# Side-chain recognition between a minibinder and a Leptospira oxidoreductase

The surface covered by this 63-residue minibinder lies on an NADPH-dependent oxidoreductase from Leptospira. It brings together a helix bearing aromatic side chains, neighboring loops, and both ends of the target chain.

Target sequence: MLLKYVNTDSPLRLGVVLEKTGGLGEAALRWFMSKAGSDHRFKLDLIDLLDFSFPSGQGKSKWEPAPLAQRIASADAFVVITPEPNYGYPELLKLAIDSIKDEWNSKPMGFVSYGGKSDDSRTIEELRILFSELRVAAIRDSISFSFSDIQIPDLEKETYLENAAKSLLSELDWWGNSFRNARMGIPYPVLKY

Starting binder sequence: PLDESELNEGERFLLRKAKYYARLTNRTPEGSRANAHYMQEYLLYIALFAAAVAARVLREARR

Here is the predicted structure of the unmutated complex.
């Protein structure tokens, strides 16, 4: 009897993870939230990594991963919003990957990059490898959000971005439900986390 | 724990594939592209397995 291992009654908790520094990154966040925020399949949790880096008594910041780990553990799926190399470096995201291990396990992750010049994102490729070590299922297609997407609106570009967001959210829904059910009681093959 | 005797033939195939890629993942260096590839294959088959089981269980419950 496997019925106890299936839960499709509650929305997926979608952790939207970024370092919120304003500018194009904040525009990418607002765009994504406008698409995901009306999607009844998800309950969004905006996880701003800056909220876990606190000023110290020596004029430096102290990274505090334990409260972040609880937010990551609660998520069923993720979207990481990250700068391309020419626009910035995801320093706090790397720190999160280094300091939080088990809580990412067996969850899908989508990527939204910003500030790049093309669809070829070296940052996302590096992140796919790093998150693979944490047993994260990376969604194959990523979304590139550029400066032109906010300065000169183009109906064809908006339609493309709309469809990309719908596709990403549908992937997160399918993978997220599958993994949530797996984590609830469908035993894994022998693979340690 | 999962009782594998309750699985149909397709579900057993998916679980066998997941076990295969779990073994390959465990035998490759962390951080390598091969390890990342095998991990993604493992996760794929786990998700497909979970989806197949859920779909069958839900069909049987709706009768």
């Amino acid at each position: 009897m496997l019925l106890k291992y299936v839960n499709t009654d509650s929305p997926l908790r979608l952790g939207v993870v970024l370092e919120k520094t304003g500018g194009l990154g904040e525009a990418a966040l607002r765009w994504f939230m406008s698409k995901a925020g009306s999607d009844h399949r998800f309950k969004l949790d905006l996880i701003d990594l800056l909220d876990f880096s606190f000023p110290s008594g020596q004029g430096k910041s102290k990274w505090e991963p334990a409260p972040l780990a609880q937010r990551i553990a609660s998520a069923d799926a993720f979207v990481v919003i990250t700068p391309e190399p020419n626009y910035g470096y995801p320093e706090l995201l790397k720190l999160a990957i280094d300091s939080i291990k088990d809580e990412w396990n067996s969850k899908p992750m989508g990527f939204v990059s910003y500030g790049g010049k093309s669809d070829d994102s070296r940052t996302i490729e590096e992140l796919r490898i790093l998150f693979s070590e944490l047993r994260v299922a990376a969604i194959r297609d990523s979304i590139s959000f550029s400066f032109s997407d906010i300065q000169i609106p183009d109906l064809e570009k908006e339609t493309y971005l709309e469809n990309a967001a719908k596709s990403l959210l549908s992937e997160l829904d399918w993978w997220g439900n599958s993994f949530r059910n797996a984590r609830m009681g469908i035993p894994y093959p022998v693979l340690k986390y | 724990p999962l009782d594998e005797s309750e699985l149909n033939e397709g579900e057993r195939f998916l679980l066998r594939k997941a076990k295969y890629y779990a073994r390959l993942t465990n035998r490759t260096p962390e951080g390598s592209r091969a390890n990342a590839h095998y991990m993604q294959e493992y996760l794929l088959y786990i998700a497909l397995f979970a989806a197949a089981v859920a779909a069958r269980v839900l069909r049987e419950a709706r009768r």

Each design alters the baseline, the best binder so far. Every structure and outcome here reflects a computational model's view of the interface, not a laboratory measurement.

## 1. K19R/M39V

Binder Lys19, in helix 1, has no steady contact with the target, while Met39, in helix 2, rests against target Arg135 and Leu191. Modeling suggests that with K19R/M39V the binder gains affinity, and this design becomes the baseline.

Arg19 also lacks a steady partner, and Val39 keeps only Arg135. Elsewhere, binder Leu2 picks up target Tyr5 and Ile186, and binder Glu6 meets target Leu2. The gain may reflect better seating of the binder's N-terminal loop, but neither change can be credited alone.

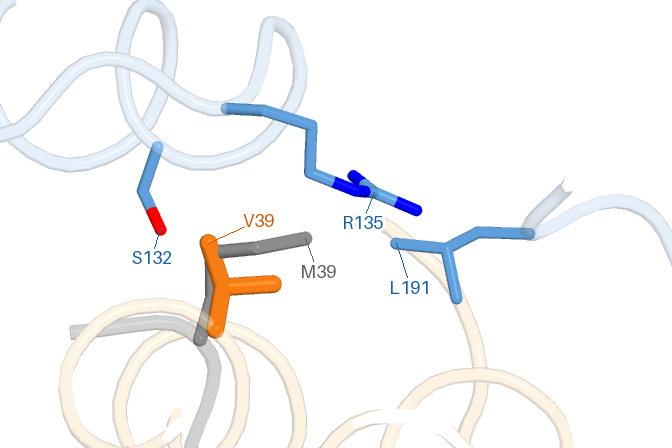
M39V, with the old side chain in gray, the new one in orange, and target Ser132, Arg135 and Leu191 in blue. Here and below, any dashes link polar atoms that lie close in one sampled model; some don't hold up in repeat predictions, and the text doesn't count them.

## 2. A47L/V53N

On binder helix 2, Ala47 sits against target Trp174, Trp175 and Phe179, and Val53 touches target Leu2. The predicted binding outlook for A47L/V53N is strongly negative, so the baseline stands.

The variant cannot be placed reliably on the target. Leucine may be too large for the space beside the aromatic rings, or polar asparagine may be a poor partner for the target's leucine.

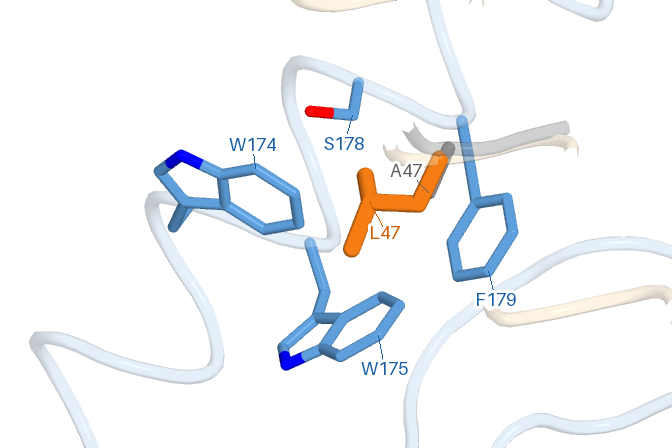
A47L superimposed on the baseline pose, with target Trp174, Trp175, Ser178 and Phe179.

## 3. L7E/V39K

Binder Leu7, in the N-terminal loop, grazes target Leu2, and binder Val39 lies against target Arg135. Relative to the baseline, computed binding deteriorates sharply with L7E/V39K, and both changes are dropped.

No clear binding arrangement emerges. Lysine would bring a positive charge close to Arg135, and glutamate puts a charge in place of a hydrocarbon. Either could be responsible.

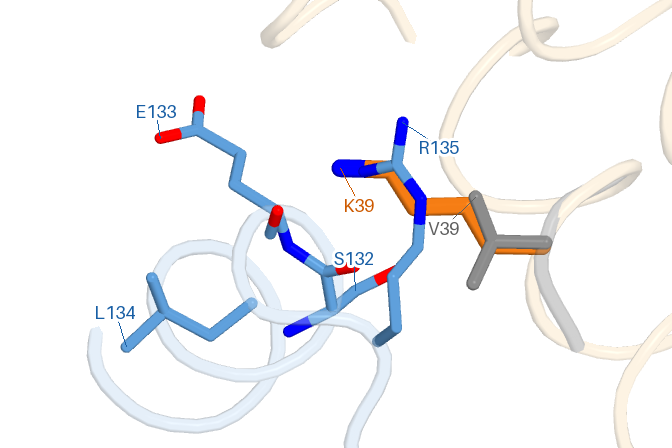
V39K overlaid on the baseline pose, beside target residues Ser132 through Arg135.

## 4. A50M

Ala50, on binder helix 2, faces Ser178 and Ala182 of the target's aromatic helix. Against the baseline, A50M is predicted to make a far poorer binder, and the design is set aside.

The model finds no dependable pose. The longer side chain is perhaps hard to accommodate with the helix seated as it is in this baseline.

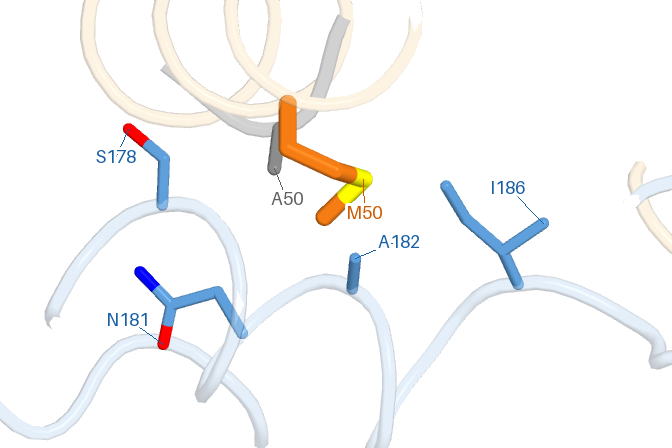
A50M with target Ser178, Asn181, Ala182 and Ile186.

## 5. V39F/A50M

Binder Val39 contacts target Arg135, and binder Ala50 contacts target Ser178 and Ala182. The V39F/A50M variant gains predicted affinity, and both changes are carried forward.

Phe39 lies against target Arg135 and Tyr188. Met50 keeps alanine's partners and adds target Asn181 and Ile186. Binder Ala22 and Asn26 form hydrogen bonds to Tyr188, while binder Leu43 loses Arg135.

Only Phe39 separates this design from design 4, so the ring makes the difference when Met50 is present. By engaging Tyr188, it may reseat the binder in a way that gives methionine room. Whether Met50 itself helps is unresolved.

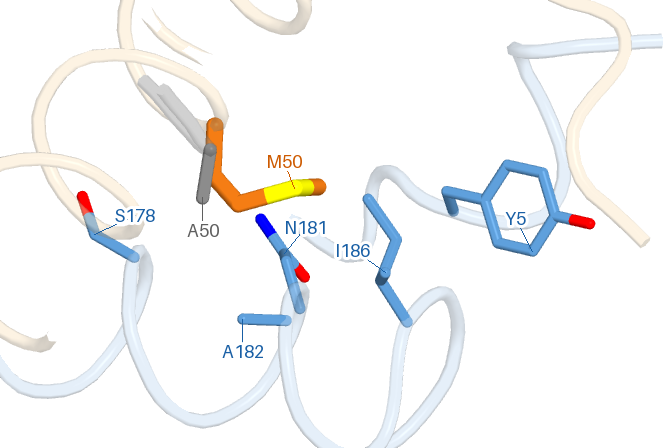
A50M with target Tyr5, Ser178, Asn181, Ala182 and Ile186.

## 6. L2Q/L43R

Binder Leu2 touches target Leu2 and Ile186, and Leu43, on helix 2, nestles among target Ser106, Ala137 and Phe179. Given L2Q/L43R, the model expects greatly diminished binding, and both leucines stay.

The complex is no longer well defined. Burying arginine's charge beside Phe179 would probably be costly, although glutamine may also weaken the loop's nonpolar contacts.

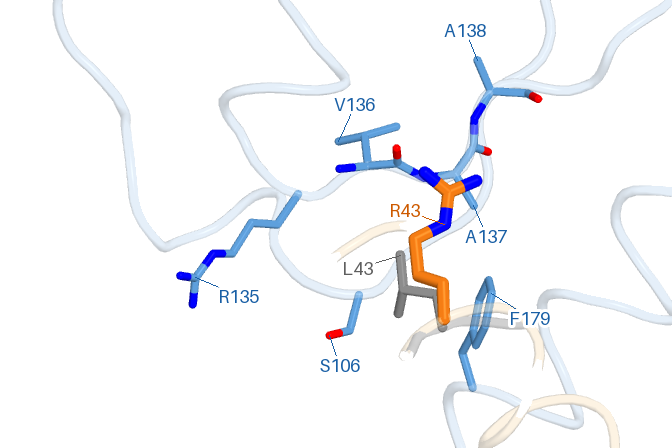
L43R placed on the baseline pose, with target Ser106, Arg135, Ala137 and Phe179.

## 7. E6Y/E30I

Both glutamates lie in binder loops, Glu6 against target Leu2 and Glu30 just within reach of target Arg135. Modeling suggests that with E6Y/E30I the binder loses much of its affinity, and neither change is kept.

Tyr6 only brushes target Met1 and Leu2, Ile30 meets target Glu133, and binder Leu2 parts from target Leu2. Looser N-terminal packing or the removal of a negative charge near Arg135 may contribute, but these small shifts do not fully explain so large a loss.

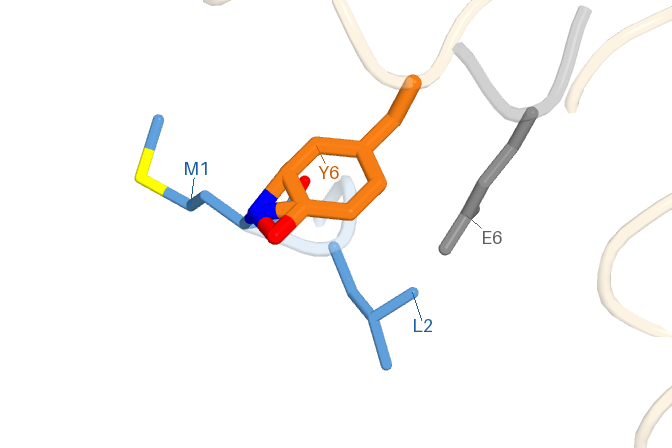
E6Y beside target Met1 and Leu2.

## 8. F49W

Phe49, on binder helix 2, leans on Ile186 in the target's C-terminal region. For F49W, the modeled binding outlook is decidedly negative, and phenylalanine remains.

The binder's position becomes uncertain. Since both residues are aromatic, the larger size or different shape of tryptophan's ring is the likely difficulty.

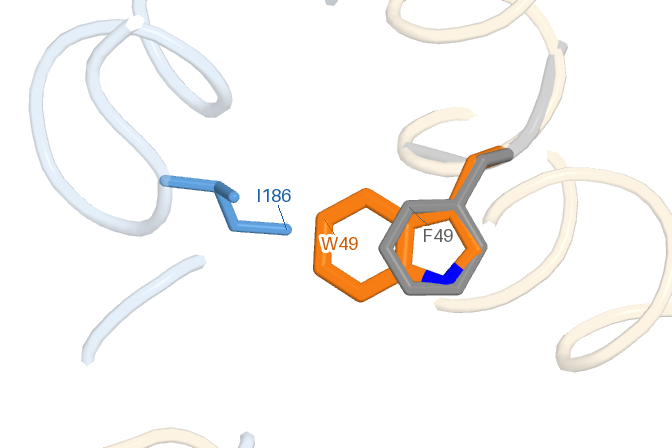
F49W superimposed on the baseline pose, next to target Ile186.

## 9. Y42L

Tyr42, on binder helix 2, lies against target Tyr188. With Y42L, predicted binding falls far below that of the baseline, which is retained.

No trustworthy pose results. Leucine is hydrophobic, but it probably cannot reproduce the reach and flat face of an aromatic ring.

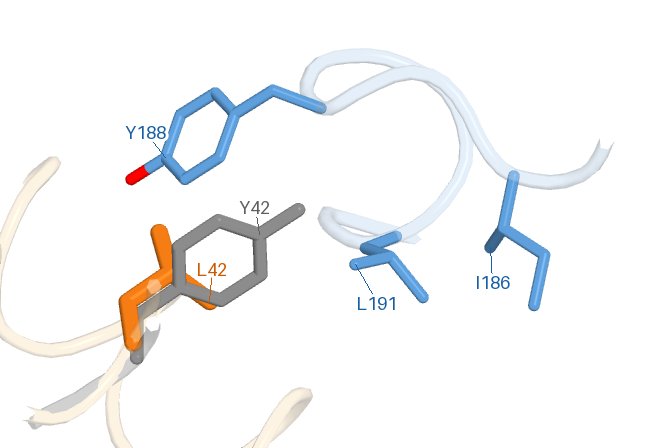
Y42L overlaid on the baseline pose, with target Ile186, Tyr188 and Leu191.

## 10. Y42K

The same binder tyrosine, neighbor to target Tyr188, now becomes lysine. Y42K is predicted to leave a much weaker binder than the baseline, so Tyr42 stays.

Again the model cannot settle on a complex. Lysine can associate with aromatic rings through its charge, yet it serves no better than leucine as a substitute here. Together, the two designs suggest a need for tyrosine's ring, and possibly its hydroxyl.

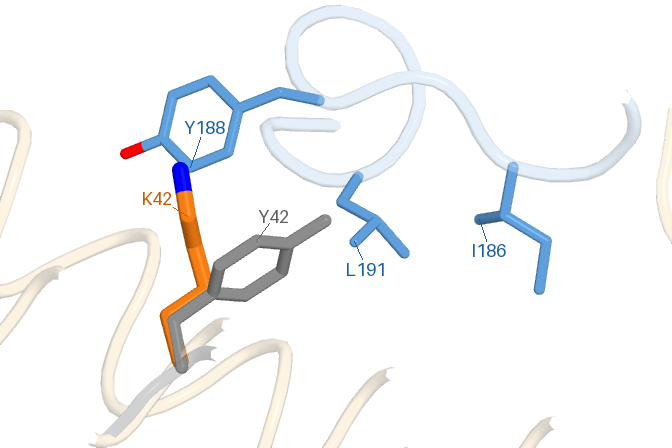
Y42K placed on the baseline pose, with target Ile186, Tyr188 and Leu191.

## 11. F49S/R56E

Binder Phe49 contacts target Ile186, and Arg56, farther along helix 2, skims target Leu2. The F49S/R56E variant suffers a large loss of computed affinity and is discarded.

Its placement is unreliable. Serine removes a nonpolar surface, which, taken with F49W, hints that position 49 suits a side chain of phenylalanine's size. The charge reversal at position 56 could also contribute.

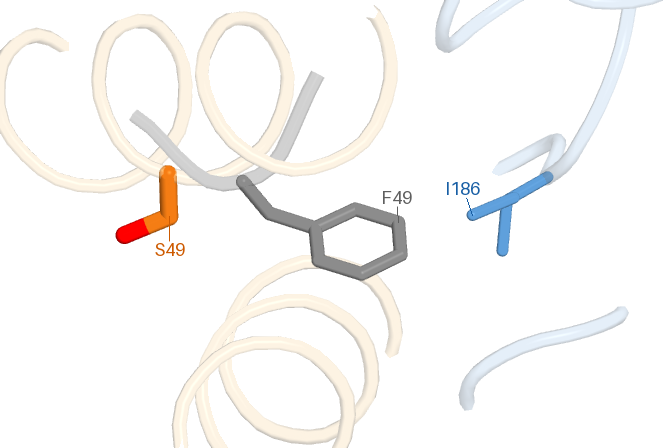
F49S laid onto the baseline pose, beside target Ile186.

## 12. A47I/A51Y

Binder Ala47 faces target Trp174, Trp175 and Phe179, and Ala51, one turn along, also touches Trp174. Given A47I/A51Y, binding is expected to be severely diminished, and the alanines are kept.

No convincing complex is found. As in design 2, added bulk may hold helix 2 away from the aromatic patch, though neither design tests position 47 alone.

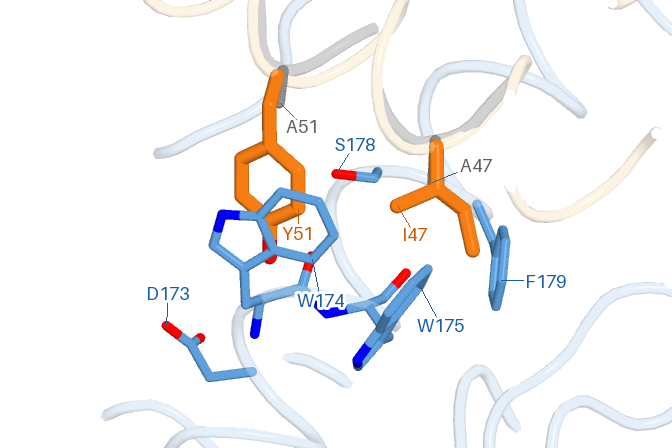
A47I/A51Y superimposed on the baseline pose, with target Asp173, Trp174, Trp175 and Phe179.

## 13. L43V/V53F

Binder Leu43 contacts target Ser106, Ala137 and Phe179, and binder Val53 contacts target Leu2. Modeling suggests a steep loss of affinity with L43V/V53F, so the baseline holds.

The binding mode is unresolved. Valine may fall short of Phe179 and favors helices less than leucine does, while phenylalanine may crowd the target's N-terminus.

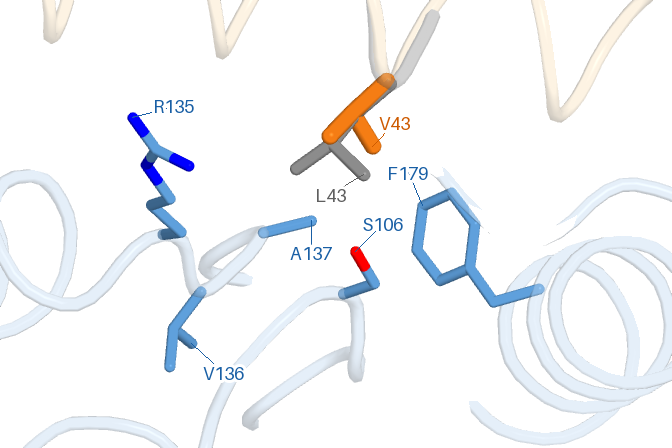
L43V overlaid on the baseline pose, with target Ser106, Ala137 and Phe179.

## 14. T28S/L58K

Thr28, in the loop between the binder's helices, has no lasting target contact, while Leu58, late in helix 2, touches target Val6. The predicted binding outlook for T28S/L58K is positive, and both changes enter the baseline.

Ser28 likewise has no regular partner. Lys58 lies against target Thr8, and binder Arg23 gains contact with target Leu191. Lysine may suit this more polar edge of the site, but the effects of the two changes cannot be separated.

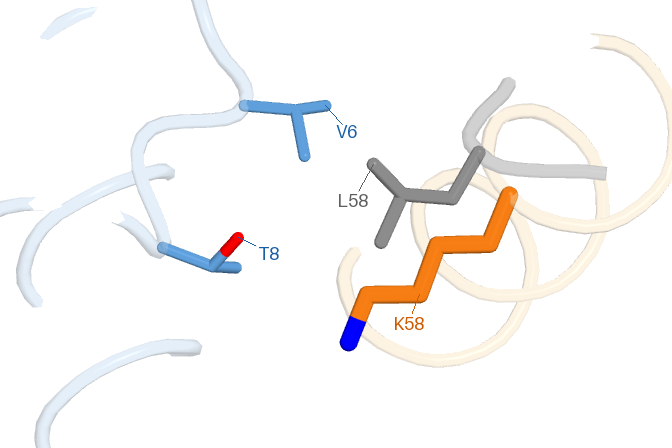
L58K with target Val6 and Thr8.

## 15. N35D

Asn35, early in binder helix 2, makes only glancing contact with target Arg135. Relative to the baseline, computed binding improves with N35D, and the change is adopted.

Asp35 forms a salt bridge with Arg135. Aspartate adds a complementary charge with almost no change in shape, which probably explains the gain. Helix 1 contacts also shift: binder Arg19 reaches target Leu191, and binder Ala22 and Arg23 reach target Lys192. Ala22 gives up target Pro189 and its hydrogen bond to Tyr188, and binder Glu6 leaves target Met1.

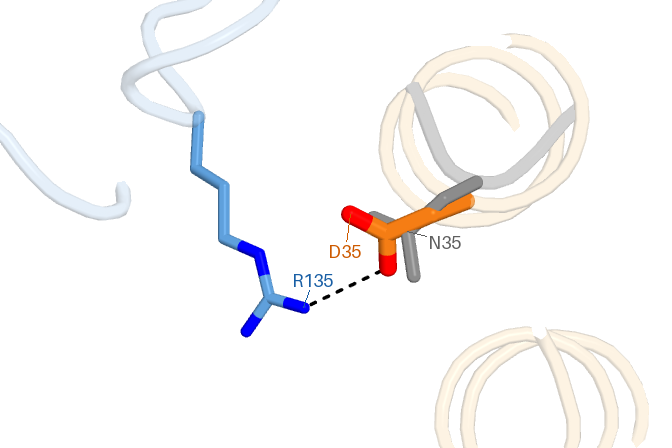
N35D beside target Arg135.

## What the target wants from a binder

The best design overall is design 15, which carries K19R/T28S/N35D/M39F/A50M/L58K. It is predicted to bind far better than the starting binder, and its interface is modeled with confidence.

Final binder sequence: PLDESELNEGERFLLRKARYYARLTNRSPEGSRADAHYFQEYLLYIALFMAAVAARVKREARR

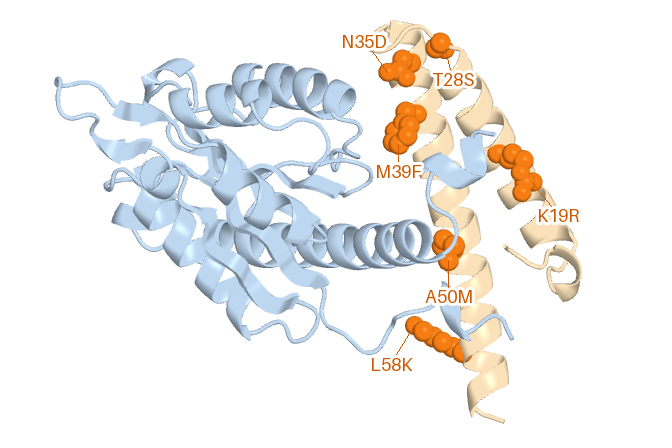
The final complex, with the target in pale blue, the binder in pale orange, and side chains that differ from the start as orange spheres.

The predictions favor a closely fitted, largely nonpolar face on binder helix 2. At its center, Leu43 reaches target Phe179, and small side chains at positions 47 and 51 lie against the target's tryptophans. Aromatic rings are favored at binder positions 39 and 42, beside target Tyr188, and a negative charge at position 35, opposite target Arg135.

Methionine at binder position 50 is accepted alongside Phe39 but not Val39, and the peripheral position 58 accommodates lysine. Phenylalanine is preferred at 49, although it is not among the final design's contacts.

The predictions argue directly against leucine or lysine at 42 and tryptophan at 49. More tentatively, because the evidence comes from paired changes, they discourage bulk at 47 and 51, positive charge at 39 or 43, a shorter side chain at 43, and replacement of Val53 or the loop glutamates at 6 and 30.